An aspartate on a loop of the [ribosomal protein bS18]-alanine N-acetyltransferase from Pseudomonadota lay at the center of the site covered by an antibody Fv, with a valine on one side of it and a glutamate on the other. All structures and binding effects described here were computed, not measured.

Target sequence: MRIDDIEQIMVIENSVYPHPWTRGNFLDSLYSRYETAVLRDTTYDVMGYYLVMLAVDEAHLLNITVRRDLHGKGYGRLLLDNMVAMARDKAMSSVLLEVRPSNARALAIYEHYGFSRIGQRKGYYPADGNTREDAIVMRLPI

Starting Fv: VH: DVQLQESGPSLVKPSQTLSLTCSVTGDSMRPLYLSWIRKFPGNRLEYMGYVFNDGRKQYNPSLKSRISITRDTSKNQYYLDLNSVTTEDTATYYCANNTTGYWGQGTLVTVSA VL: DIVLTQSPATLSVTPGNSVSLSCRASQSIFNLLHWYQQKSHESPRLLIKATSTLMSGIPSRFSGSGSGTDFTLSINSVETEDFGMYFCQQFMGLVRTFGGGTKLEIK

Predicted complex (target, then binder):
């Protein structure tokens, strides 16, 4: 992922999520040297992306996104497989993620992929108005 | 690389709040994943909780009502507050960077009347 | 909570001999277990991550094995610098937990 990708990424991010990441969040991730990847088509347009923070022992999947019109075509699996391969290459032993309970589609995808729920973070996500939503924390041993 | 140093009072009275600071120095090439761990007399270790550089945090459930972990990114400082302490909270307190696996030197805190 | 039980509590060994330290988990933690060493007046040091991966700078006489619930730290030909406390730590659960430790001491 490069700074030049962020314009297309913001269009995708805003179209997929009711509470999208900001442009600043993506810029901060690049300056923090997170592991990133961008899935592109033959015209080099962005189809999807992920951002991962590596600890000494585990990879934290911070964002994984497929362009809305490409949902249900296996691209999410492709990004997950690529991310897991990268995490193994970097000597990580598991992948950790957070997901909104309201995001039933993502929960089903992660559980089918092999993630297990290990707990929750109270009030982690912003929600409508000044309210908060808990995060389900999931782990995949790799 | 990143270096960690714990600081704060060495003696705290029962029922008071124990407050410690972890000062982070050095080249921050990777995201900071900071945890607090304590070692009791008798060599038992307890993972108290952690915070990531994005503000995500998790506390040990045994401490949830008493513990607060916060940060001041402008000072590169991380804080531990433990409320309503008893003599059973006497321990050596460490901060650790789980991104690199390095621990600070530790600071002994005694809780005594 | 995932409970880790270390045995023995104390292990006396003559330098040059080999030893094995045990850590047992109350439930499967796959390979998500670290081994730490703490010498007197020092901070804990990560020796082995994820059951068997030696950290940089750790002597090859240290090795780790196991999976699921049963884990072993082995030290081939113990040296005088190896005496101290050894702790296992799991990172399967949301909050990490430690074993009670094994003290390795000179016989």
């Amino acid at each position: 992922m490069r700074i030049d990708d962020i314009e297309q990424i913001m269009v995708i991010e805003n179209s997929v999520y009711p509470h999208p990441w900001t442009r600043g969040n993506f810029l901060d991730s690049l300056y923090s040297r997170y592991e990133t990847a961008v899935l592109r088509d033959t015209t080099y347009d962005v189809m999807g992306y992920y951002l991962v923070m590596l600890a000494v022992d585990e990879a934290h999947l911070l964002n994984i996104t497929v362009r809305r019109d490409l949902h249900g075509k296996g691209y999410g699996r492709l990004l997950l497989d690529n991310m897991v391969a990268m995490a193994r290459d970097k000597a990580m032993s598991s992948v950790l993620l957070e997901v909104r309970p309201s995001n039933a589609r993502a929960l089903a995808i992660y559980e089918h992929y092999g993630f297990s729920r290990i707990g929750q973070r109270k009030g982690y996500y912003p929600a409508d108005g000044n309210t908060r939503e808990d995060a389900i924390v999931m782990r995949l041993p790799i | 690389d990143v270096q960690l140093q714990e600081s704060g009072p060495s003696l705290v009275k029962p029922s008071q709040t124990l407050s410690l600071t972890c000062s982070v120095t050095g080249d921050s090439m990777r995201p900071l994943y900071l945890s607090w761990i304590r070692k009791f007399p008798g060599n038992r270790l307890e993972y108290m909780g952690y915070v990531f550089n994005d503000g995500r945090k998790q506390y040990n459930p045994s401490l949830k009502s008493r513990i607060s972990i916060t940060r001041d990114t402008s000072k590169n400082q991380y804080y531990l507050d433990l409320n309503s302490v008893t003599t059973e909270d006497t321990a050596t307190y460490y901060c650790a960077n789980n991104t690199t696996g390095y621990w600070g030197q530790g600071t002994l805190v005694t809780v005594s009347a | 909570d995932i409970v880790l039980t270390q045995s023995p509590a104390t292990l006396s060994v003559t330098p040059g001999n080999s030893v094995s330290l045990s850590c047992r988990a109350s439930q499967s933690i796959f390979n998500l277990l670290h081994w730490y060493q703490q010498k007197s007046h020092e901070s804990p040091r990560l020796l082995i991550k994820a059951t068997s991966t030696l950290m940089s700078g750790i002597p090859s006489r240290f090795s780790g094995s196991g999976s699921g619930t049963d884990f072993t730290l082995s030290i081939n030909s113990v040296e005088t610098e190896d005496f101290g406390m050894y702790f296992c730590q799991q990172f399967m659960g949301l909050v990490r937990t430690f074993g009670g430790g094994t003290k390795l001491e000179i016989k």

Residues are numbered sequentially along each chain. The aspartate, target D57, accepted a hydrogen bond from light-chain H34 and, like target E58, formed a salt bridge with light-chain R96. Heavy-chain aromatic rings covered target M53, A55 and H60. Each mutant was compared with the incumbent, the best design up to that point.

## Light-chain L32->Y

Introducing light-chain L32->Y gave tighter predicted binding. In CDR-L1, leucine had rested against target S93 and S94; tyrosine kept S93 and exchanged S94 for R139, whose flat guanidinium group may suit an aromatic neighbor. Elsewhere, light-chain M55 and F91 gained contact with target V56 and E58, respectively, while heavy-chain P31 and light-chain F30 lost their packing. This mutant became the incumbent.

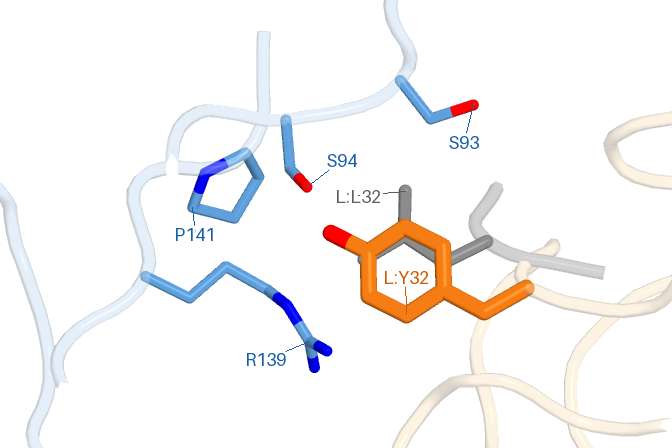
Light-chain L32->Y, with the old side chain in gray, the new one in orange, and target S93, S94, R139 and P141 in blue. Dashes in these pictures mark polar contacts in a single prediction; the discussion ignores those that don't recur across predictions.

## Heavy-chain Y33->S

The complex with the heavy-chain Y33->S mutant was predicted to be far weaker than the incumbent's. This CDR-H1 tyrosine had lain against target M53 and A55, a nonpolar patch that serine was probably too small and polar to cover. The mutant could not be placed reliably on the target.

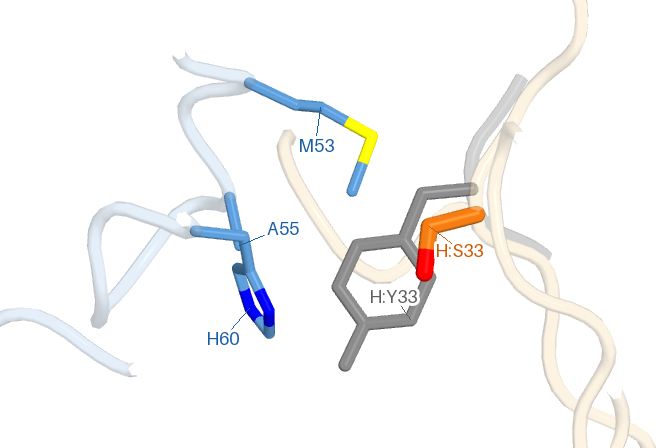
Heavy-chain Y33->S, laid onto the incumbent's pose beside target M53, A55 and H60.

## Heavy-chain R56->Q

With heavy-chain R56->Q, the binder fell far short of the incumbent in computed binding. The CDR-H2 arginine had formed a salt bridge with target E98 while packing against and hydrogen bonding to target Y124. No dependable model emerged for glutamine, but the loss of charge and reach was a likely cause.

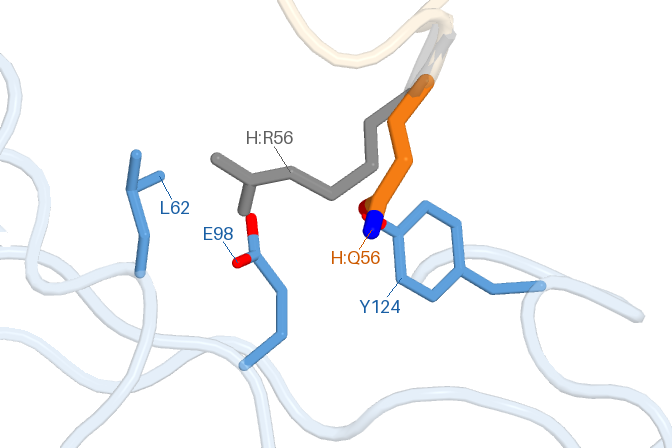
Heavy-chain R56->Q, superimposed on the incumbent's pose near target L62, E98 and Y124.

## Light-chain F91->S

Introducing light-chain F91->S left predicted binding about level. Serine gave up the CDR-L3 ring's packing against target D57, E58 and S93 but kept the backbone hydrogen bond to target R139, as polar contacts shifted elsewhere. The ring therefore seemed dispensable, although a tie did not displace the incumbent.

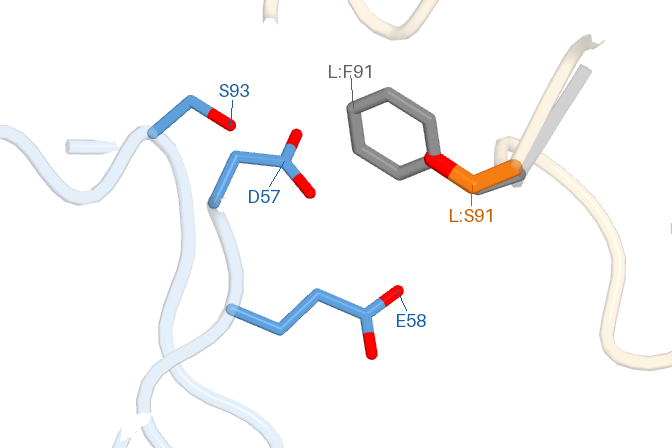
Light-chain F91->S with target D57, E58 and S93.

## Light-chain Y32->F

The light-chain Y32->F complex was modelled as about as tight as the incumbent's. Phenylalanine still met target S93 and R139 and added S94, while light-chain M55 slipped off target V56. The tyrosine hydroxyl apparently contributed little, but with nothing gained, tyrosine stayed.

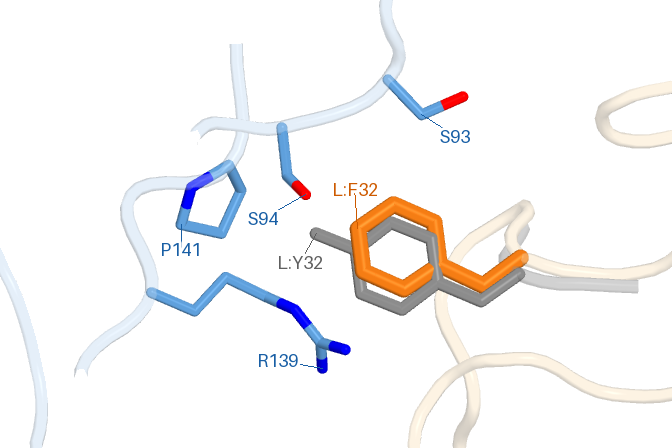
Light-chain Y32->F beside target S93, S94, R139 and P141.

## Heavy-chain K57->I

The binder carrying heavy-chain K57->I performed like the incumbent in the predictions and was not retained. The CDR-H2 lysine had only grazed target R121 and Y124, and isoleucine brushed Y124 alone, so little changed at the interface.

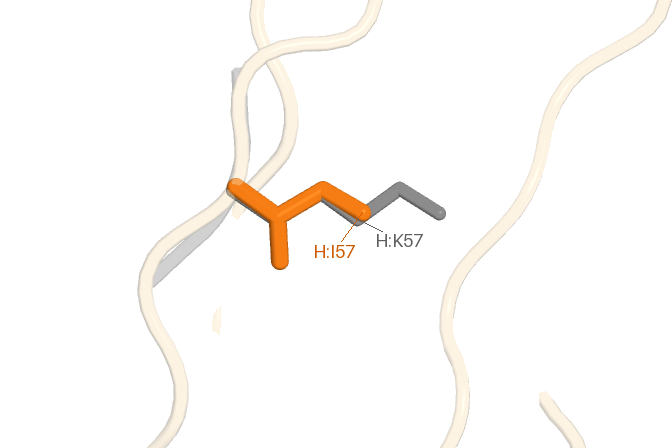
Heavy-chain K57->I, with no target residue near enough to draw.

## Light-chain Y32->M

Introducing light-chain Y32->M loosened predicted binding. Methionine kept target R139 and reached P141, but lost S93. Touching the arginine was evidently not enough. Since leucine had also trailed tyrosine, the position seemed to prefer a flat ring to an aliphatic chain.

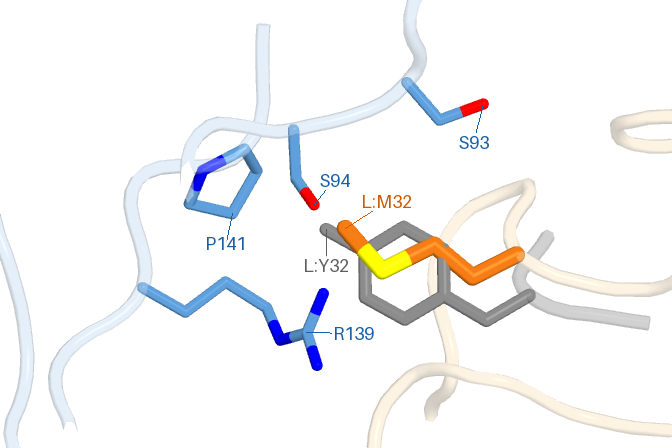
Light-chain Y32->M near target S93, S94, R139 and P141.

## Heavy-chain N98->G

The heavy-chain N98->G complex was expected to hold about as tightly as the incumbent's. This CDR-H3 residue made a backbone-to-backbone hydrogen bond with target V56, which glycine preserved, and heavy-chain L32 gained contact with target L54. A bond between backbones needs no side chain, which may explain the tolerance. The incumbent stood.

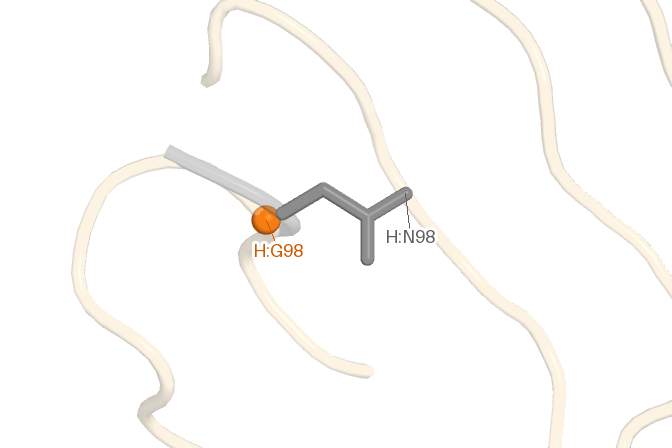
Heavy-chain N98->G, with no target residue within drawing distance.

## Heavy-chain F52->D

With heavy-chain F52->D, the binder roughly matched the incumbent in computed binding. The CDR-H2 phenylalanine had touched target M53 and H60, whereas aspartate touched only M53. New hydrogen bonds, from heavy-chain Y33 to target H60 and between heavy-chain D54 and target Y34, may have offset the lost packing. Phenylalanine was kept.

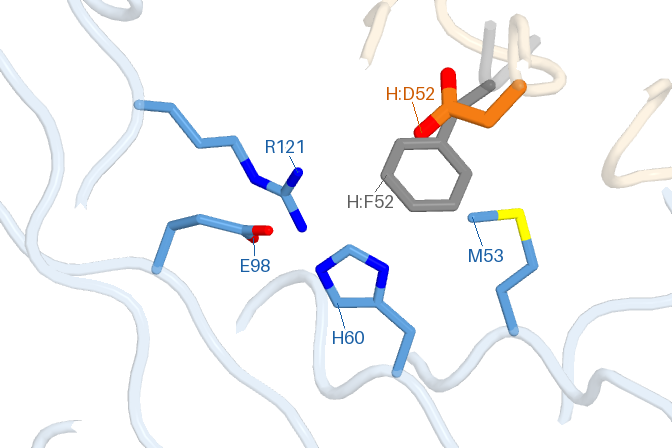
Heavy-chain F52->D among target M53, H60, E98 and R121.

## Light-chain K49->R

The replacement light-chain K49->R brought looser predicted binding. This framework lysine had hydrogen bonded to the target backbone at V56 and A91. Arginine kept the A91 bond and gained a salt bridge with target D57, but lost the V56 bond. Light-chain H34 also lost its hydrogen bond to D57, and light-chain M55 and F91 lost packing. The bulkier cation probably disturbed more than its salt bridge repaid.

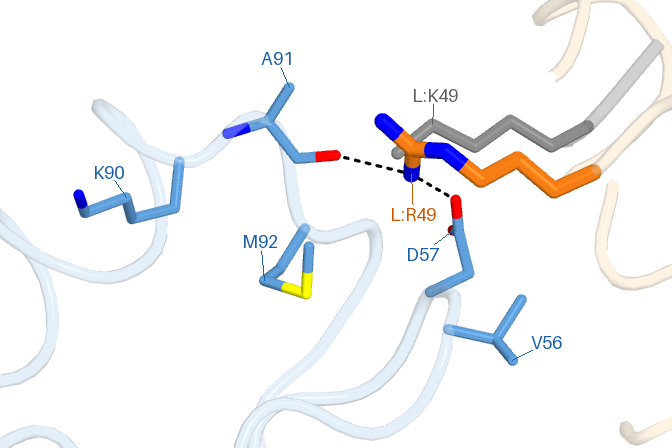
Light-chain K49->R with target V56, D57, K90, A91 and M92.

## Light-chain Y32->N

The light-chain Y32->N complex was predicted to be much looser than the incumbent's, and its arrangement was too uncertain to assign contacts. A small polar amide presumably could not replace the ring against target S93 and R139, in keeping with the aromatic preference seen here.

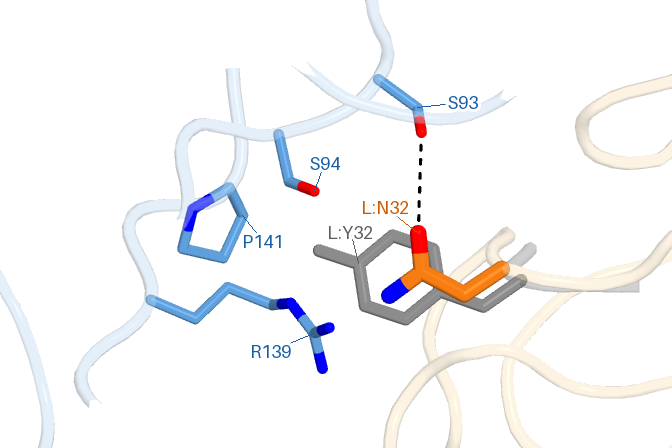
Light-chain Y32->N with target S93, S94, R139 and P141.

## Light-chain F91->P

The binder bearing light-chain F91->P greatly underperformed the incumbent in predicted binding and yielded no trustworthy structure of the complex. Because serine had been tolerated, losing the ring was an unlikely explanation by itself. Proline restricts the backbone and may have distorted the loop that hydrogen bonded to target R139.

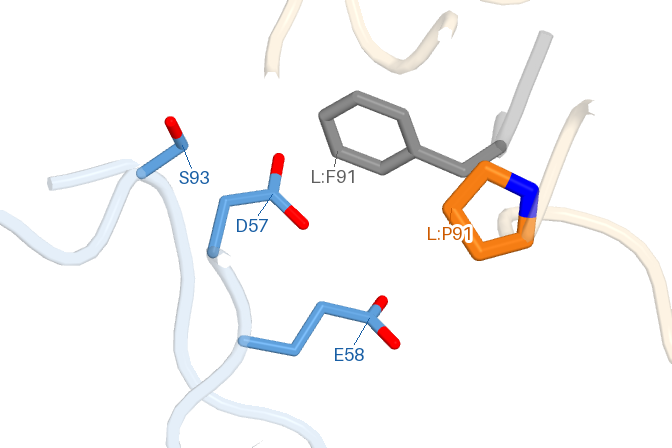
Light-chain F91->P beside target D57, E58 and S93.

## Heavy-chain Q58->D

Introducing heavy-chain Q58->D tightened predicted binding. The CDR-H2 glutamine had hydrogen bonded to target R121; aspartate packed against that arginine and formed a salt bridge with it. Nearby, heavy-chain F52 and R56 settled against target L62, and R56 traded its hydrogen bond to target Y124 for one to the L62 backbone. Charge pairing, perhaps helped by these adjustments, plausibly explained the gain. This mutant, which still carried light-chain Y32, became the incumbent.

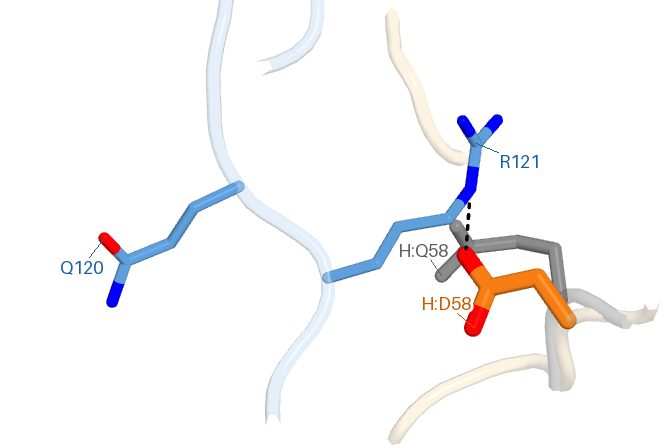
Heavy-chain Q58->D next to target Q120 and R121.

## Light-chain R96->G

The light-chain R96->G complex was computed to be far weaker than that of the new incumbent. Glycine removed the CDR-L3 side chain that had formed salt bridges with target D57 and E58. No reliable binding mode was found, probably because the acidic pair had lost this countercharge.

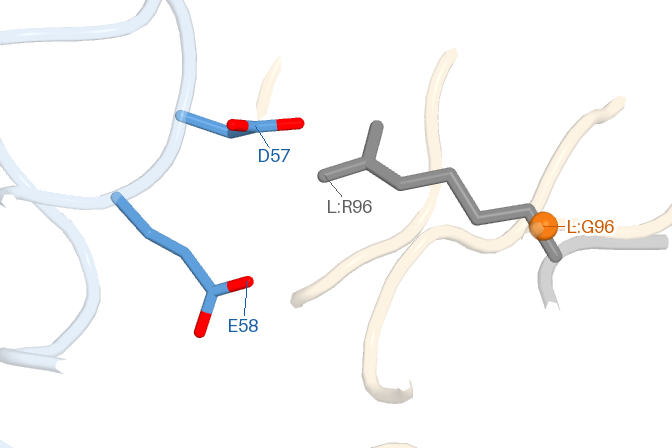
Light-chain R96->G, laid onto the incumbent's pose at target D57 and E58.

## Heavy-chain R30->N

With heavy-chain R30->N, the binder was predicted to perform much like the incumbent, which remained in place. The CDR-H1 arginine had only skimmed target R33, and asparagine made no lasting contact, suggesting a peripheral position.

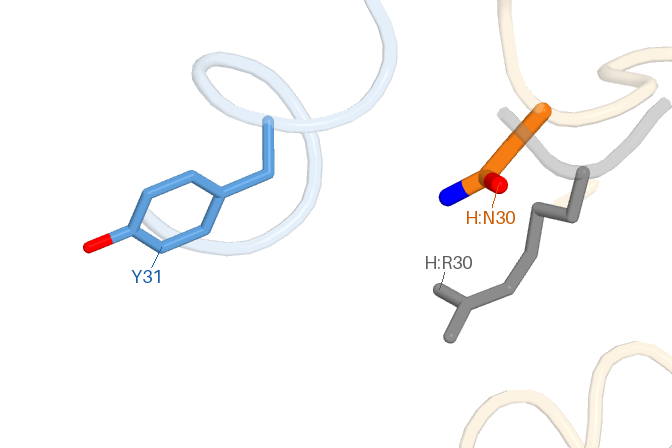
Heavy-chain R30->N near target Y31.

## Heavy-chain N98->P

Introducing heavy-chain N98->P weakened predicted binding. The backbone hydrogen bond to target V56 survived, but heavy-chain Y33 lost its packing on target A55, as did heavy-chain R56 on target L62. Heavy-chain N53 exchanged a hydrogen bond to target S32 for contact with target Y34. Since glycine had been tolerated, proline's rigid ring may have shifted how the heavy chain sat.

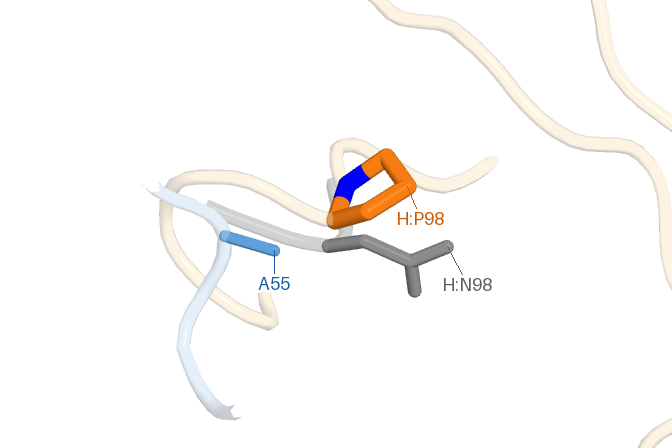
Heavy-chain N98->P beside target A55.

## Heavy-chain K57->V

The heavy-chain K57->V complex was modelled as less tight than the incumbent's. Lysine had scarcely reached target Y124 and valine made no persistent contact, but neighboring heavy-chain R56 lost its packing and hydrogen bond with target L62. Isoleucine, also beta-branched, had been tolerated before those L62 contacts formed, so the cost may have been indirect and dependent on the background.

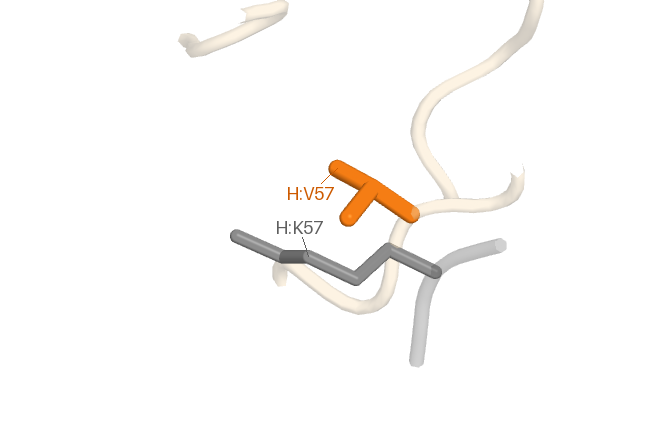
Heavy-chain K57->V, with no target residue close enough to show.

## What the predictions favored

The best design combined light-chain L32->Y + heavy-chain Q58->D, and its predicted binding was far better than that of the starting Fv.

Final Fv: VH: DVQLQESGPSLVKPSQTLSLTCSVTGDSMRPLYLSWIRKFPGNRLEYMGYVFNDGRKDYNPSLKSRISITRDTSKNQYYLDLNSVTTEDTATYYCANNTTGYWGQGTLVTVSA VL: DIVLTQSPATLSVTPGNSVSLSCRASQSIFNYLHWYQQKSHESPRLLIKATSTLMSGIPSRFSGSGSGTDFTLSINSVETEDFGMYFCQQFMGLVRTFGGGTKLEIK

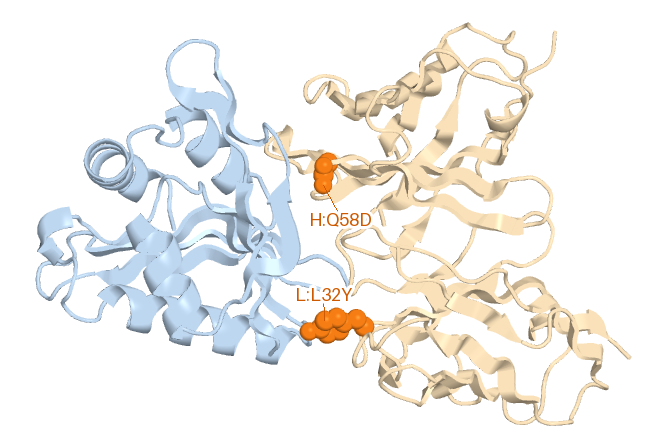
The final complex, with the target in pale blue, the binder in pale orange, and light-chain Y32 and heavy-chain D58 as orange spheres.

Against this target, the predictions favored complementary charges: arginine at light-chain 96 for target D57 and E58, arginine at heavy-chain 56 for target E98, and aspartate at heavy-chain 58 for target R121. They also favored aromatic rings, with tyrosine at heavy-chain 33 over target M53 and A55, and tyrosine or phenylalanine at light-chain 32 against target S93 and R139. At light-chain 49, lysine bonded to the target backbone was preferred to arginine.

Light-chain 91 and heavy-chain 98, which hydrogen bonded through their backbones, accepted small residues, and heavy-chain 30 and 52 each tolerated the replacement tried. The changes to avoid, by these predictions, were proline at either backbone-bonding position, loss of the salt-bridging arginines or the favored rings, and valine at heavy-chain 57 once heavy-chain D58 was present.